Designing a minibinder for the Helicobacter hepaticus outer-membrane lipoprotein carrier protein

The binder covers a broad surface of beta strands on the outer-membrane lipoprotein carrier protein of Helicobacter hepaticus, along with neighbouring helices and loops. Aromatic and aliphatic side chains share this surface with polar and charged ones.

Target sequence: ENLQSIEADFEQIAVNEDGVPTRYEGHIIGKMPSKVKWDYKAPLQKEIYMNKNEVIMYEPRLEQVSHSRLKDKADFLSILKSAKKHNDGTYHTKVDGIEYVLFIDKAQKPERIEFVDSMGVKTTLKLKNVKLNGAISDKKFVFVPPQGVEIVELHSR

Starting binder, 66 residues in three helices: MSKEKILKILFYGLSSYGANSEIQKLEKEILKLKKKGKLTKEEEKKYQQEIFELYVDFVEKFRRSL

All structures here are computed, as is every verdict on whether binding rises, falls or holds; nothing is measured. Each round mutates the parent, meaning the best design so far.

Q: Binder Phe11 and Leu14, in helix 1, have no stable contact with the target. Is the p.Phe11Tyr, p.Leu14Met variant going to bind worse?

A: No, it is predicted to bind about equally, and the parent stays. Tyr11 reaches target Phe76 and Met14 reaches target Tyr100, so new contacts alone need not improve a design.

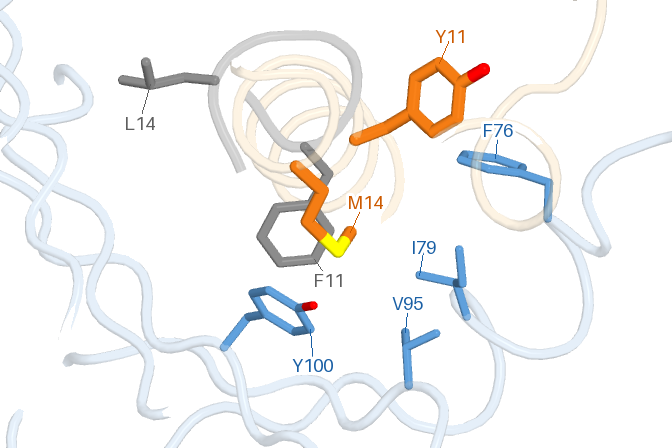
Mutations p.Phe11Tyr and p.Leu14Met, with the old binder overlaid on the new pose: old side chains gray, new ones orange, and target Phe76, Ile79, Val95 and Tyr100 blue. In every panel, a dashed line is a polar contact in that particular model; the discussion ignores those that don't recur across predictions.

Q: Binder Tyr12 in helix 1 rests on target Val36, and binder Val56 in helix 3 on target Val55, Ser68 and Ser156. Could p.Tyr12Met with p.Val56Tyr weaken the interaction?

A: Yes, it is predicted to weaken it greatly, and both are dropped. The binder can no longer be placed reliably, so its new contacts are unknown. Tyrosine may be too bulky for the valine's site, but either mutation could be responsible.

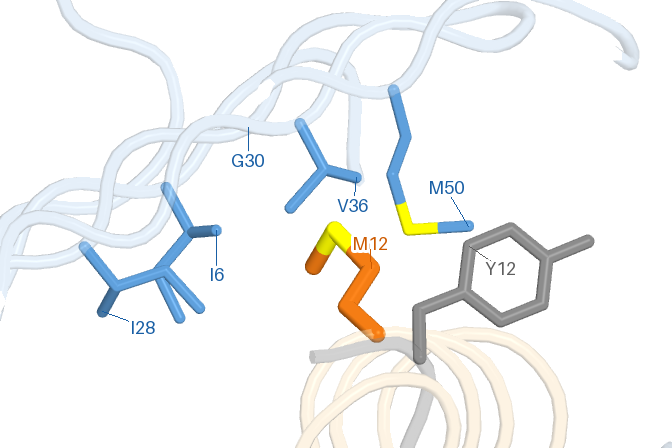
Mutation p.Tyr12Met with target Ile6, Ile28 and Val36.

Q: Binder Tyr17, in the loop after helix 1, touches target Tyr24, Tyr40, Lys46, Ile48 and Met57, and hydrogen bonds to that lysine. With p.Tyr17Phe, is binding tightened or loosened?

A: Tightened, by the look of the prediction, and this becomes the parent. Phe17 gives up target Tyr24 and the lysine hydrogen bond but keeps its other packing, while its backbone and that of binder Gly18 bond to target Tyr40. Removing the hydroxyl may let the loop settle better against this largely nonpolar patch.

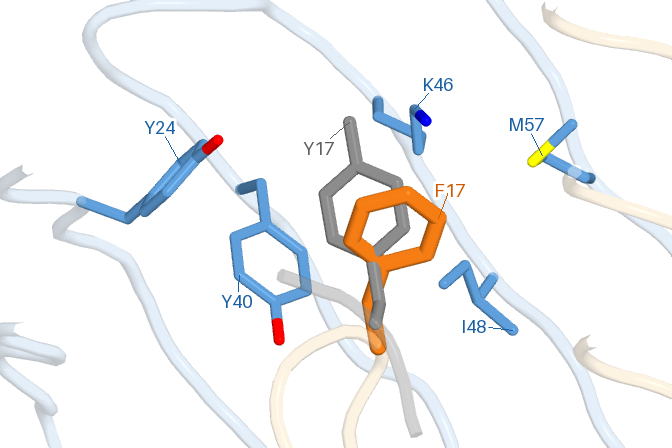
Mutation p.Tyr17Phe with target Tyr40, Lys46, Ile48 and Met57.

Q: Binder Leu7 in helix 1 lies against target Ile79, Leu80 and Ala83. Should I expect p.Leu7Glu to leave binding intact, or change it?

A: Leave it intact, as modelled, so the parent stays. Glu7 keeps only target Leu80. The site may be open enough for glutamate's carbon stem to pack while its charge stays in water.

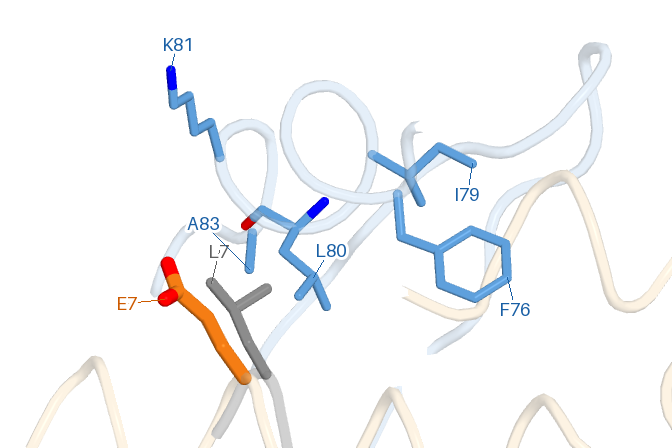
Mutation p.Leu7Glu with target Ile79, Leu80 and Ala83.

Q: Binder loop residue Ser16 touches target Trp38. Binder Glu44 in helix 3 forms a salt bridge with target Arg61 and touches target Leu62. Should p.Ser16Val with p.Glu44Met be considered a gain-of-binding variant?

A: No, it loses predicted binding by a wide margin and is discarded. Val16 adds target Ile48, Met44 keeps only target Leu62, and the binder shifts. The lost salt bridge or a branched residue constraining the loop could each be costly.

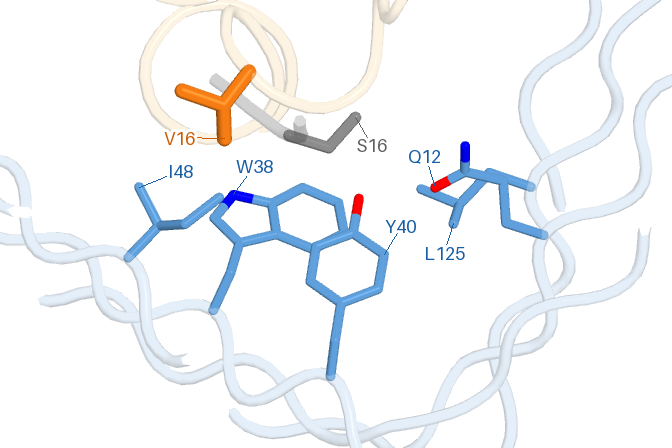
Mutation p.Ser16Val with target Trp38, Tyr40 and Ile48.

Q: In helix 1, binder Lys3 contacts target Leu80, and binder Ile6 contacts target Tyr91 and Leu102. In helix 3, binder Gln48 hydrogen bonds to target Lys46, and binder Glu60 to the backbone of target Lys71. What would you expect from p.Lys3Tyr, p.Ile6Phe, p.Gln48Tyr and p.Glu60Phe together?

A: Expect weaker binding, likely; the parent stays. The binder moves, with Tyr3 against target Tyr91 and Ile104, Phe6 reaching target Pro110, Tyr48 reaching target Met57, and Phe60 against target Arg157. The new aromatic packing may not repay the hydrogen bonds lost at positions 48 and 60.

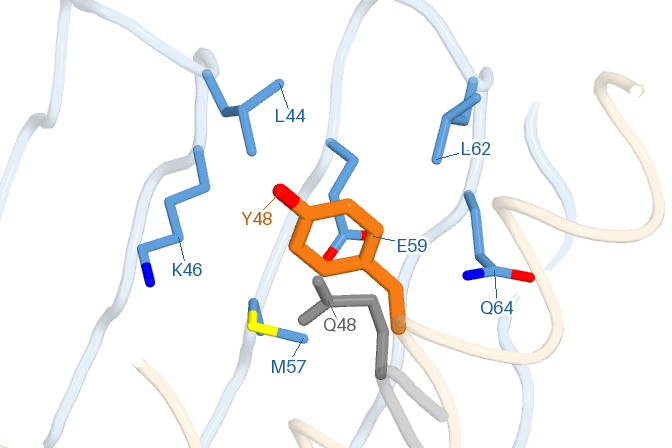
Mutation p.Gln48Tyr with target Lys46, Met57, Glu59 and Leu62.

Q: In helix 3, binder Gln49 hydrogen bonds to target Gln64 and touches target Leu154. Binder Asp57 touches target Ser156 and bonds to the backbone of target Arg157. Is the p.Gln49Val, p.Asp57His variant going to bind worse?

A: Yes, worse in the prediction, so it is set aside. Val49 meets target Val152, and His57 has no lasting contact. The loss of those hydrogen bonds is a plausible cause, though the mutations cannot be judged separately.

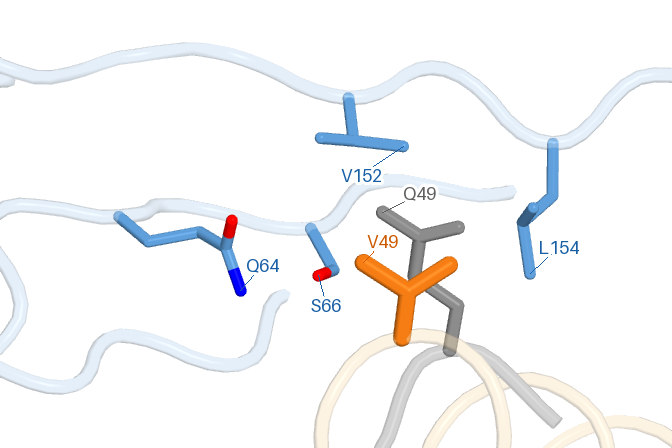
Mutation p.Gln49Val with target Gln64, Val152 and Leu154.

Q: Binder Gln24 in helix 2 hydrogen bonds to target Thr123. Binder Lys61 in helix 3 has a salt bridge with target Asp96 and backbone bonds to target Asp75 and Phe76. Could p.Gln24Met with p.Lys61His weaken the interaction?

A: Yes, though the predicted loss is slight; the parent stays. Met24 lies against target Gln12, Ala14, Thr22 and Tyr24, and His61 against target Phe76. This packing perhaps offsets much of the lost polar bonding.

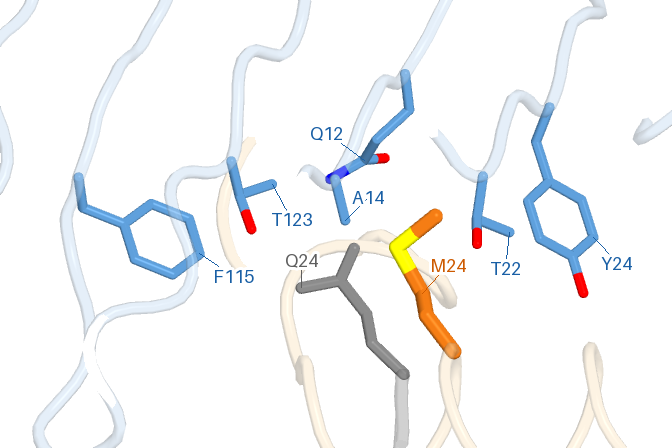
Mutation p.Gln24Met with target Gln12, Ala14, Thr22, Tyr24 and Thr123.

Q: In helix 1, binder Tyr12 touches target Leu3, Ile6, Gly30 and Val36 and bonds to the backbone of target Lys31. Binder Gly13 only grazes target Trp38, Ile113 and Leu125. With p.Tyr12Ile and p.Gly13Leu, is binding tightened or loosened?

A: Tightened, as computed, and both enter the parent. Ile12 meets target Met32, while Leu13 sits against target Trp38 and Ile113. Leucine may fill space that glycine leaves empty and also steady the helix, but the gain belongs to the pair.

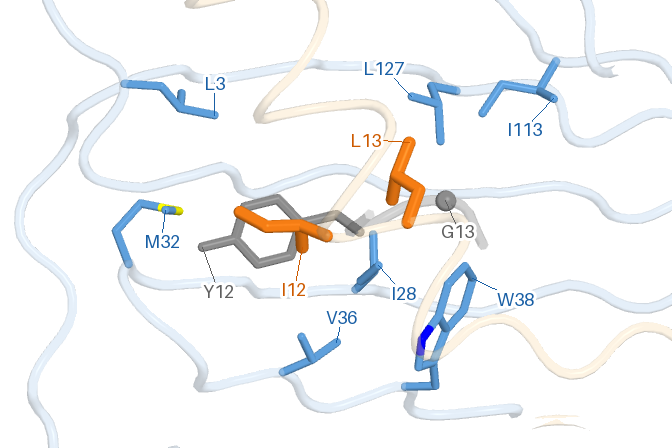
Mutations p.Tyr12Ile and p.Gly13Leu with target Met32, Val36, Trp38 and Ile113.

Q: Binder loop residue Phe17 now sits among target Gln12, Trp38, Phe115, Thr123 and Leu125. Should I expect the reversal p.Phe17Tyr to leave binding intact, or change it?

A: Leave it intact, by prediction, so Phe17 stays. Tyr17 keeps most of the packing and hydrogen bonds to target Gln12. The ring has different neighbours in this parent, which may explain why the hydroxyl now carries no evident cost.

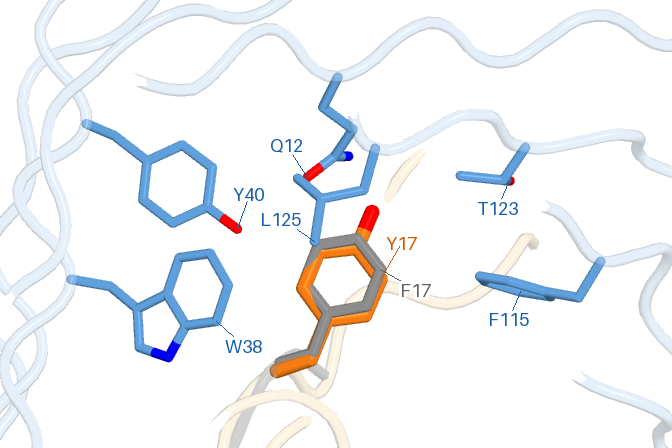
Mutation p.Phe17Tyr with target Gln12, Trp38, Phe115 and Leu125.

Q: Binder Gln49 in helix 3 still bonds to target Gln64 and touches target Leu154. Should p.Gln49Arg be considered a gain-of-binding variant?

A: No, it loses predicted binding and is not kept. Arg49 retains both contacts and adds target Val152, so its own contacts do not explain the loss. Some helix 1 packing disappears elsewhere.

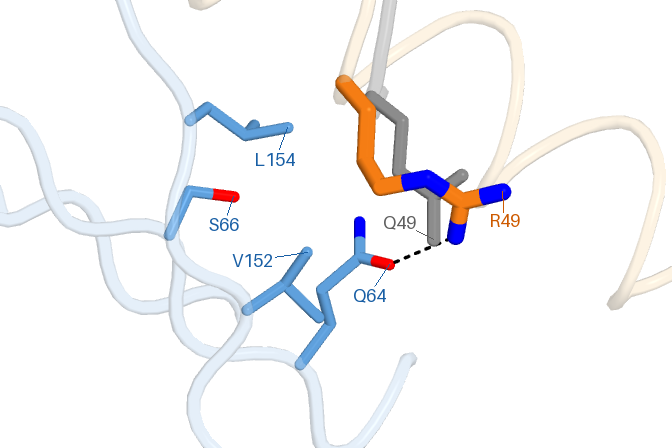
Mutation p.Gln49Arg with target Gln64, Val152 and Leu154.

Q: In binder helix 1, Lys5 touches target Leu3; Leu7 touches target Leu80 and Ala83; and Ile9 touches target Leu3, Pro110 and Leu132. Binder Asp57 in helix 3 just brushes target Arg157. What would you expect from p.Lys5Val, p.Leu7Thr, p.Ile9Val and p.Asp57Gln together?

A: Expect weaker binding, likely; none is carried forward. Val5 meets the target's N-terminal residues, Thr7 meets target Ile79 and Leu80, Val9 keeps only target Pro110, and Gln57 finds no stable partner. Shorter side chains may seat helix 1 less snugly.

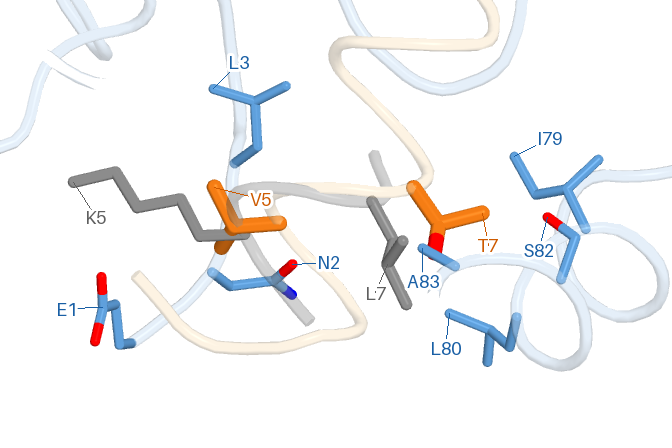
Mutations p.Lys5Val and p.Leu7Thr with target Glu1, Asn2, Leu3, Ile79 and Leu80.

Q: Binder Glu53 in helix 3 scarcely reaches target His155. Is the p.Glu53Lys variant going to bind worse?

A: No, about equally in the model, and the parent stays. Lys53 lies against target Leu154 and Arg157. Tolerance of a charge reversal suggests a peripheral position.

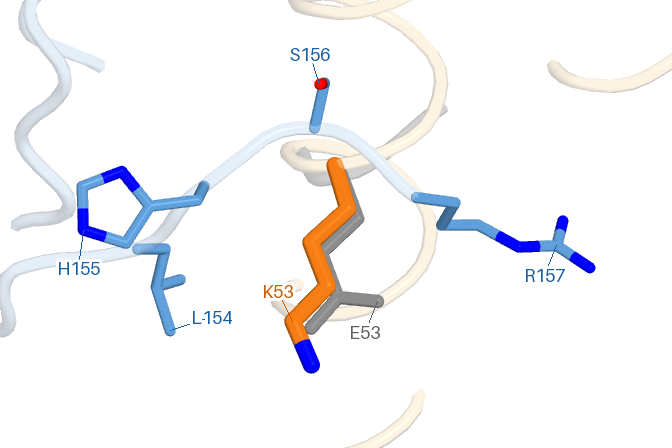
Mutation p.Glu53Lys with target Leu154, His155 and Arg157.

Q: Binder Ile6 in helix 1 touches target Tyr91, Leu102 and Ile104. In binder helix 3, Gln48 touches target Glu59 and Leu62, Gln49 bonds to target Gln64, and Glu60 bonds to the backbone of target Lys71 and Asp72, close to the latter's negative charge. Could p.Ile6Phe, p.Gln48Arg, p.Gln49Arg and p.Glu60Asn weaken the interaction?

A: Unlikely; it is predicted to stay similar, and the parent is retained. Phe6 keeps target Tyr91 and Leu102. Arg48 forms a salt bridge with target Glu59 but approaches positive target Lys46. Arg49 still bonds to target Gln64, and Asn60 sheds the repulsion and bonds to target Ser156. Since p.Gln49Arg alone is unfavourable, its companions seem to compensate.

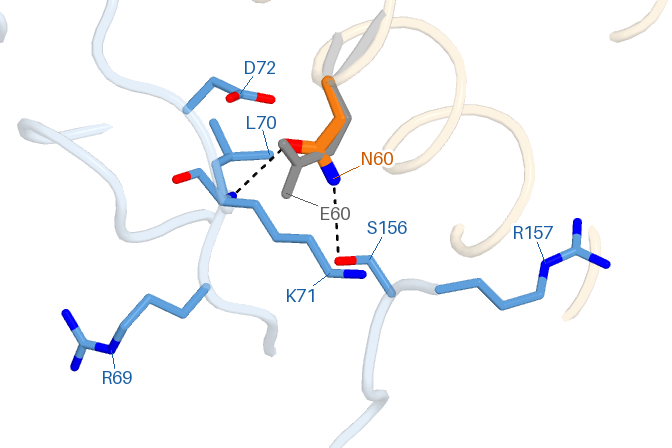
Mutation p.Glu60Asn with target Leu70, Lys71, Asp72 and Ser156.

Q: In binder helix 1, Leu7 touches target Leu80 and Ala83, while Phe11 touches target Ala74, Phe76 and Ile79. Binder Phe17 occupies the patch around target Trp38 and Phe115, and binder Glu53 grazes target His155. With p.Leu7Glu, p.Phe11Glu, p.Phe17Pro and p.Glu53Lys, is binding tightened or loosened?

A: Slightly tightened, by the look of the model, and all four enter the parent. The binder shifts. Both glutamates touch target Leu80, Glu7 also meets target Lys81, Pro17 rests on target Tyr40 and Ile48, and Lys53 touches target Leu154. Proline may stiffen the loop helpfully. The mutations at 7 and 53 are neutral alone, but no single cause is isolated.

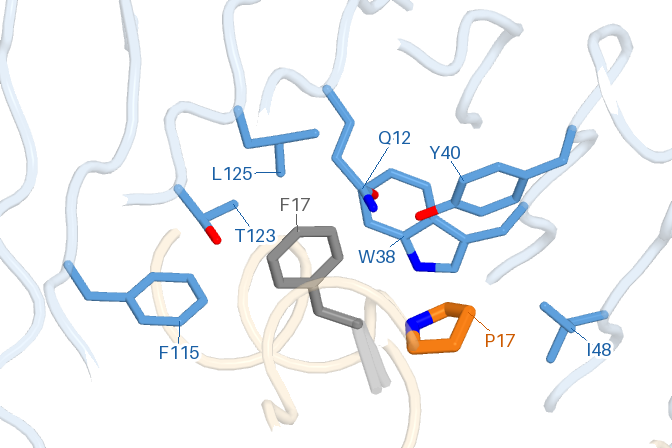
Mutation p.Phe17Pro with target Trp38, Tyr40, Ile48 and Phe115.

Q: In binder helix 1, Ile6 touches target Tyr91, Leu102 and Ile104, while Ile12 touches target Ile6, Ile28, Met32 and Val36. In binder helix 3, Tyr55 touches target Ile48, Met50, Val55 and Met57, while Glu60 contacts target Leu70 and Lys71. Should I expect p.Ile6Val, p.Ile12Phe, p.Tyr55Phe and p.Glu60Lys to leave binding intact, or change it?

A: Leave it intact, as computed, so the parent stays. Val6 keeps only target Tyr91, Phe12 spreads toward target Leu3, Gly30 and Lys31, Phe55 preserves the tyrosine's packing, and Lys60 bonds to target Ser156. Small gains and losses may cancel.

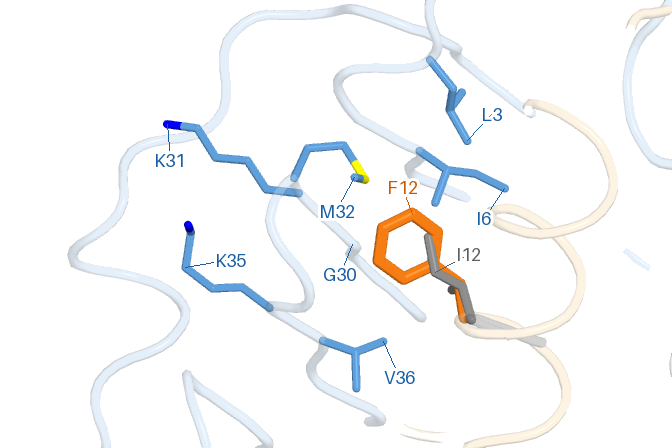
Mutation p.Ile12Phe with target Leu3, Ile6, Met32 and Val36.

The best design comes from round 15 and is predicted to bind far better than the start, with a confidently modelled interface. Relative to the start, it carries p.Leu7Glu, p.Phe11Glu, p.Tyr12Ile, p.Gly13Leu, p.Tyr17Pro and p.Glu53Lys.

Final binder: MSKEKIEKILEILLSSPGANSEIQKLEKEILKLKKKGKLTKEEEKKYQQEIFKLYVDFVEKFRRSL

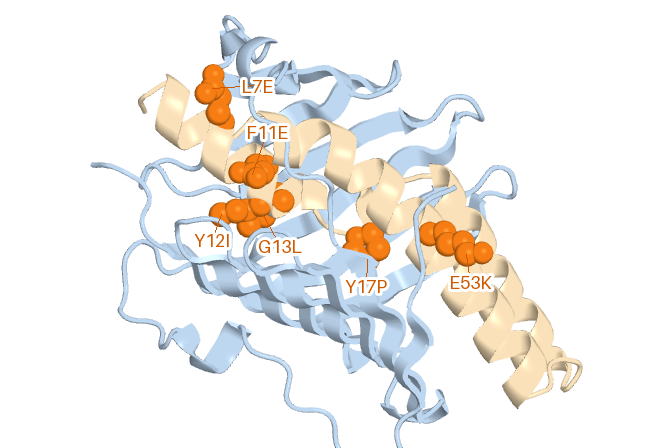
The whole final complex, with the target pale blue, the binder pale orange and side chains that differ from the start as orange spheres.

The predictions favour a nonpolar face on binder helix 1, at positions 6, 9, 10, 12, 13 and 14. Ile12 and Leu13, facing target Met32, Val36 and Ile113, help as a pair. Position 7 accepts glutamate, as does 11 in combination. In the loop, the preferred designs keep Ser16 beside target Trp38 and have a nonpolar residue at 17, either phenylalanine or, with its accompanying mutations, proline.

On binder helix 3, the favoured models place aromatics at 52 and 55 and compact valines at 56 and 59, over the strands around target Met50, Val55 and Met57. They also keep polar links: binder Glu44 to target Arg61, Gln48 to target Lys46, Gln49 to target Gln64, Lys61 to target Asp96 and, from helix 2, Gln24 to target Thr123. The predictions disfavour arginine alone at 49, methionine at 12 paired with tyrosine at 56, the combination that shortens several helix 1 side chains, and combinations that trade those polar links for nonpolar packing.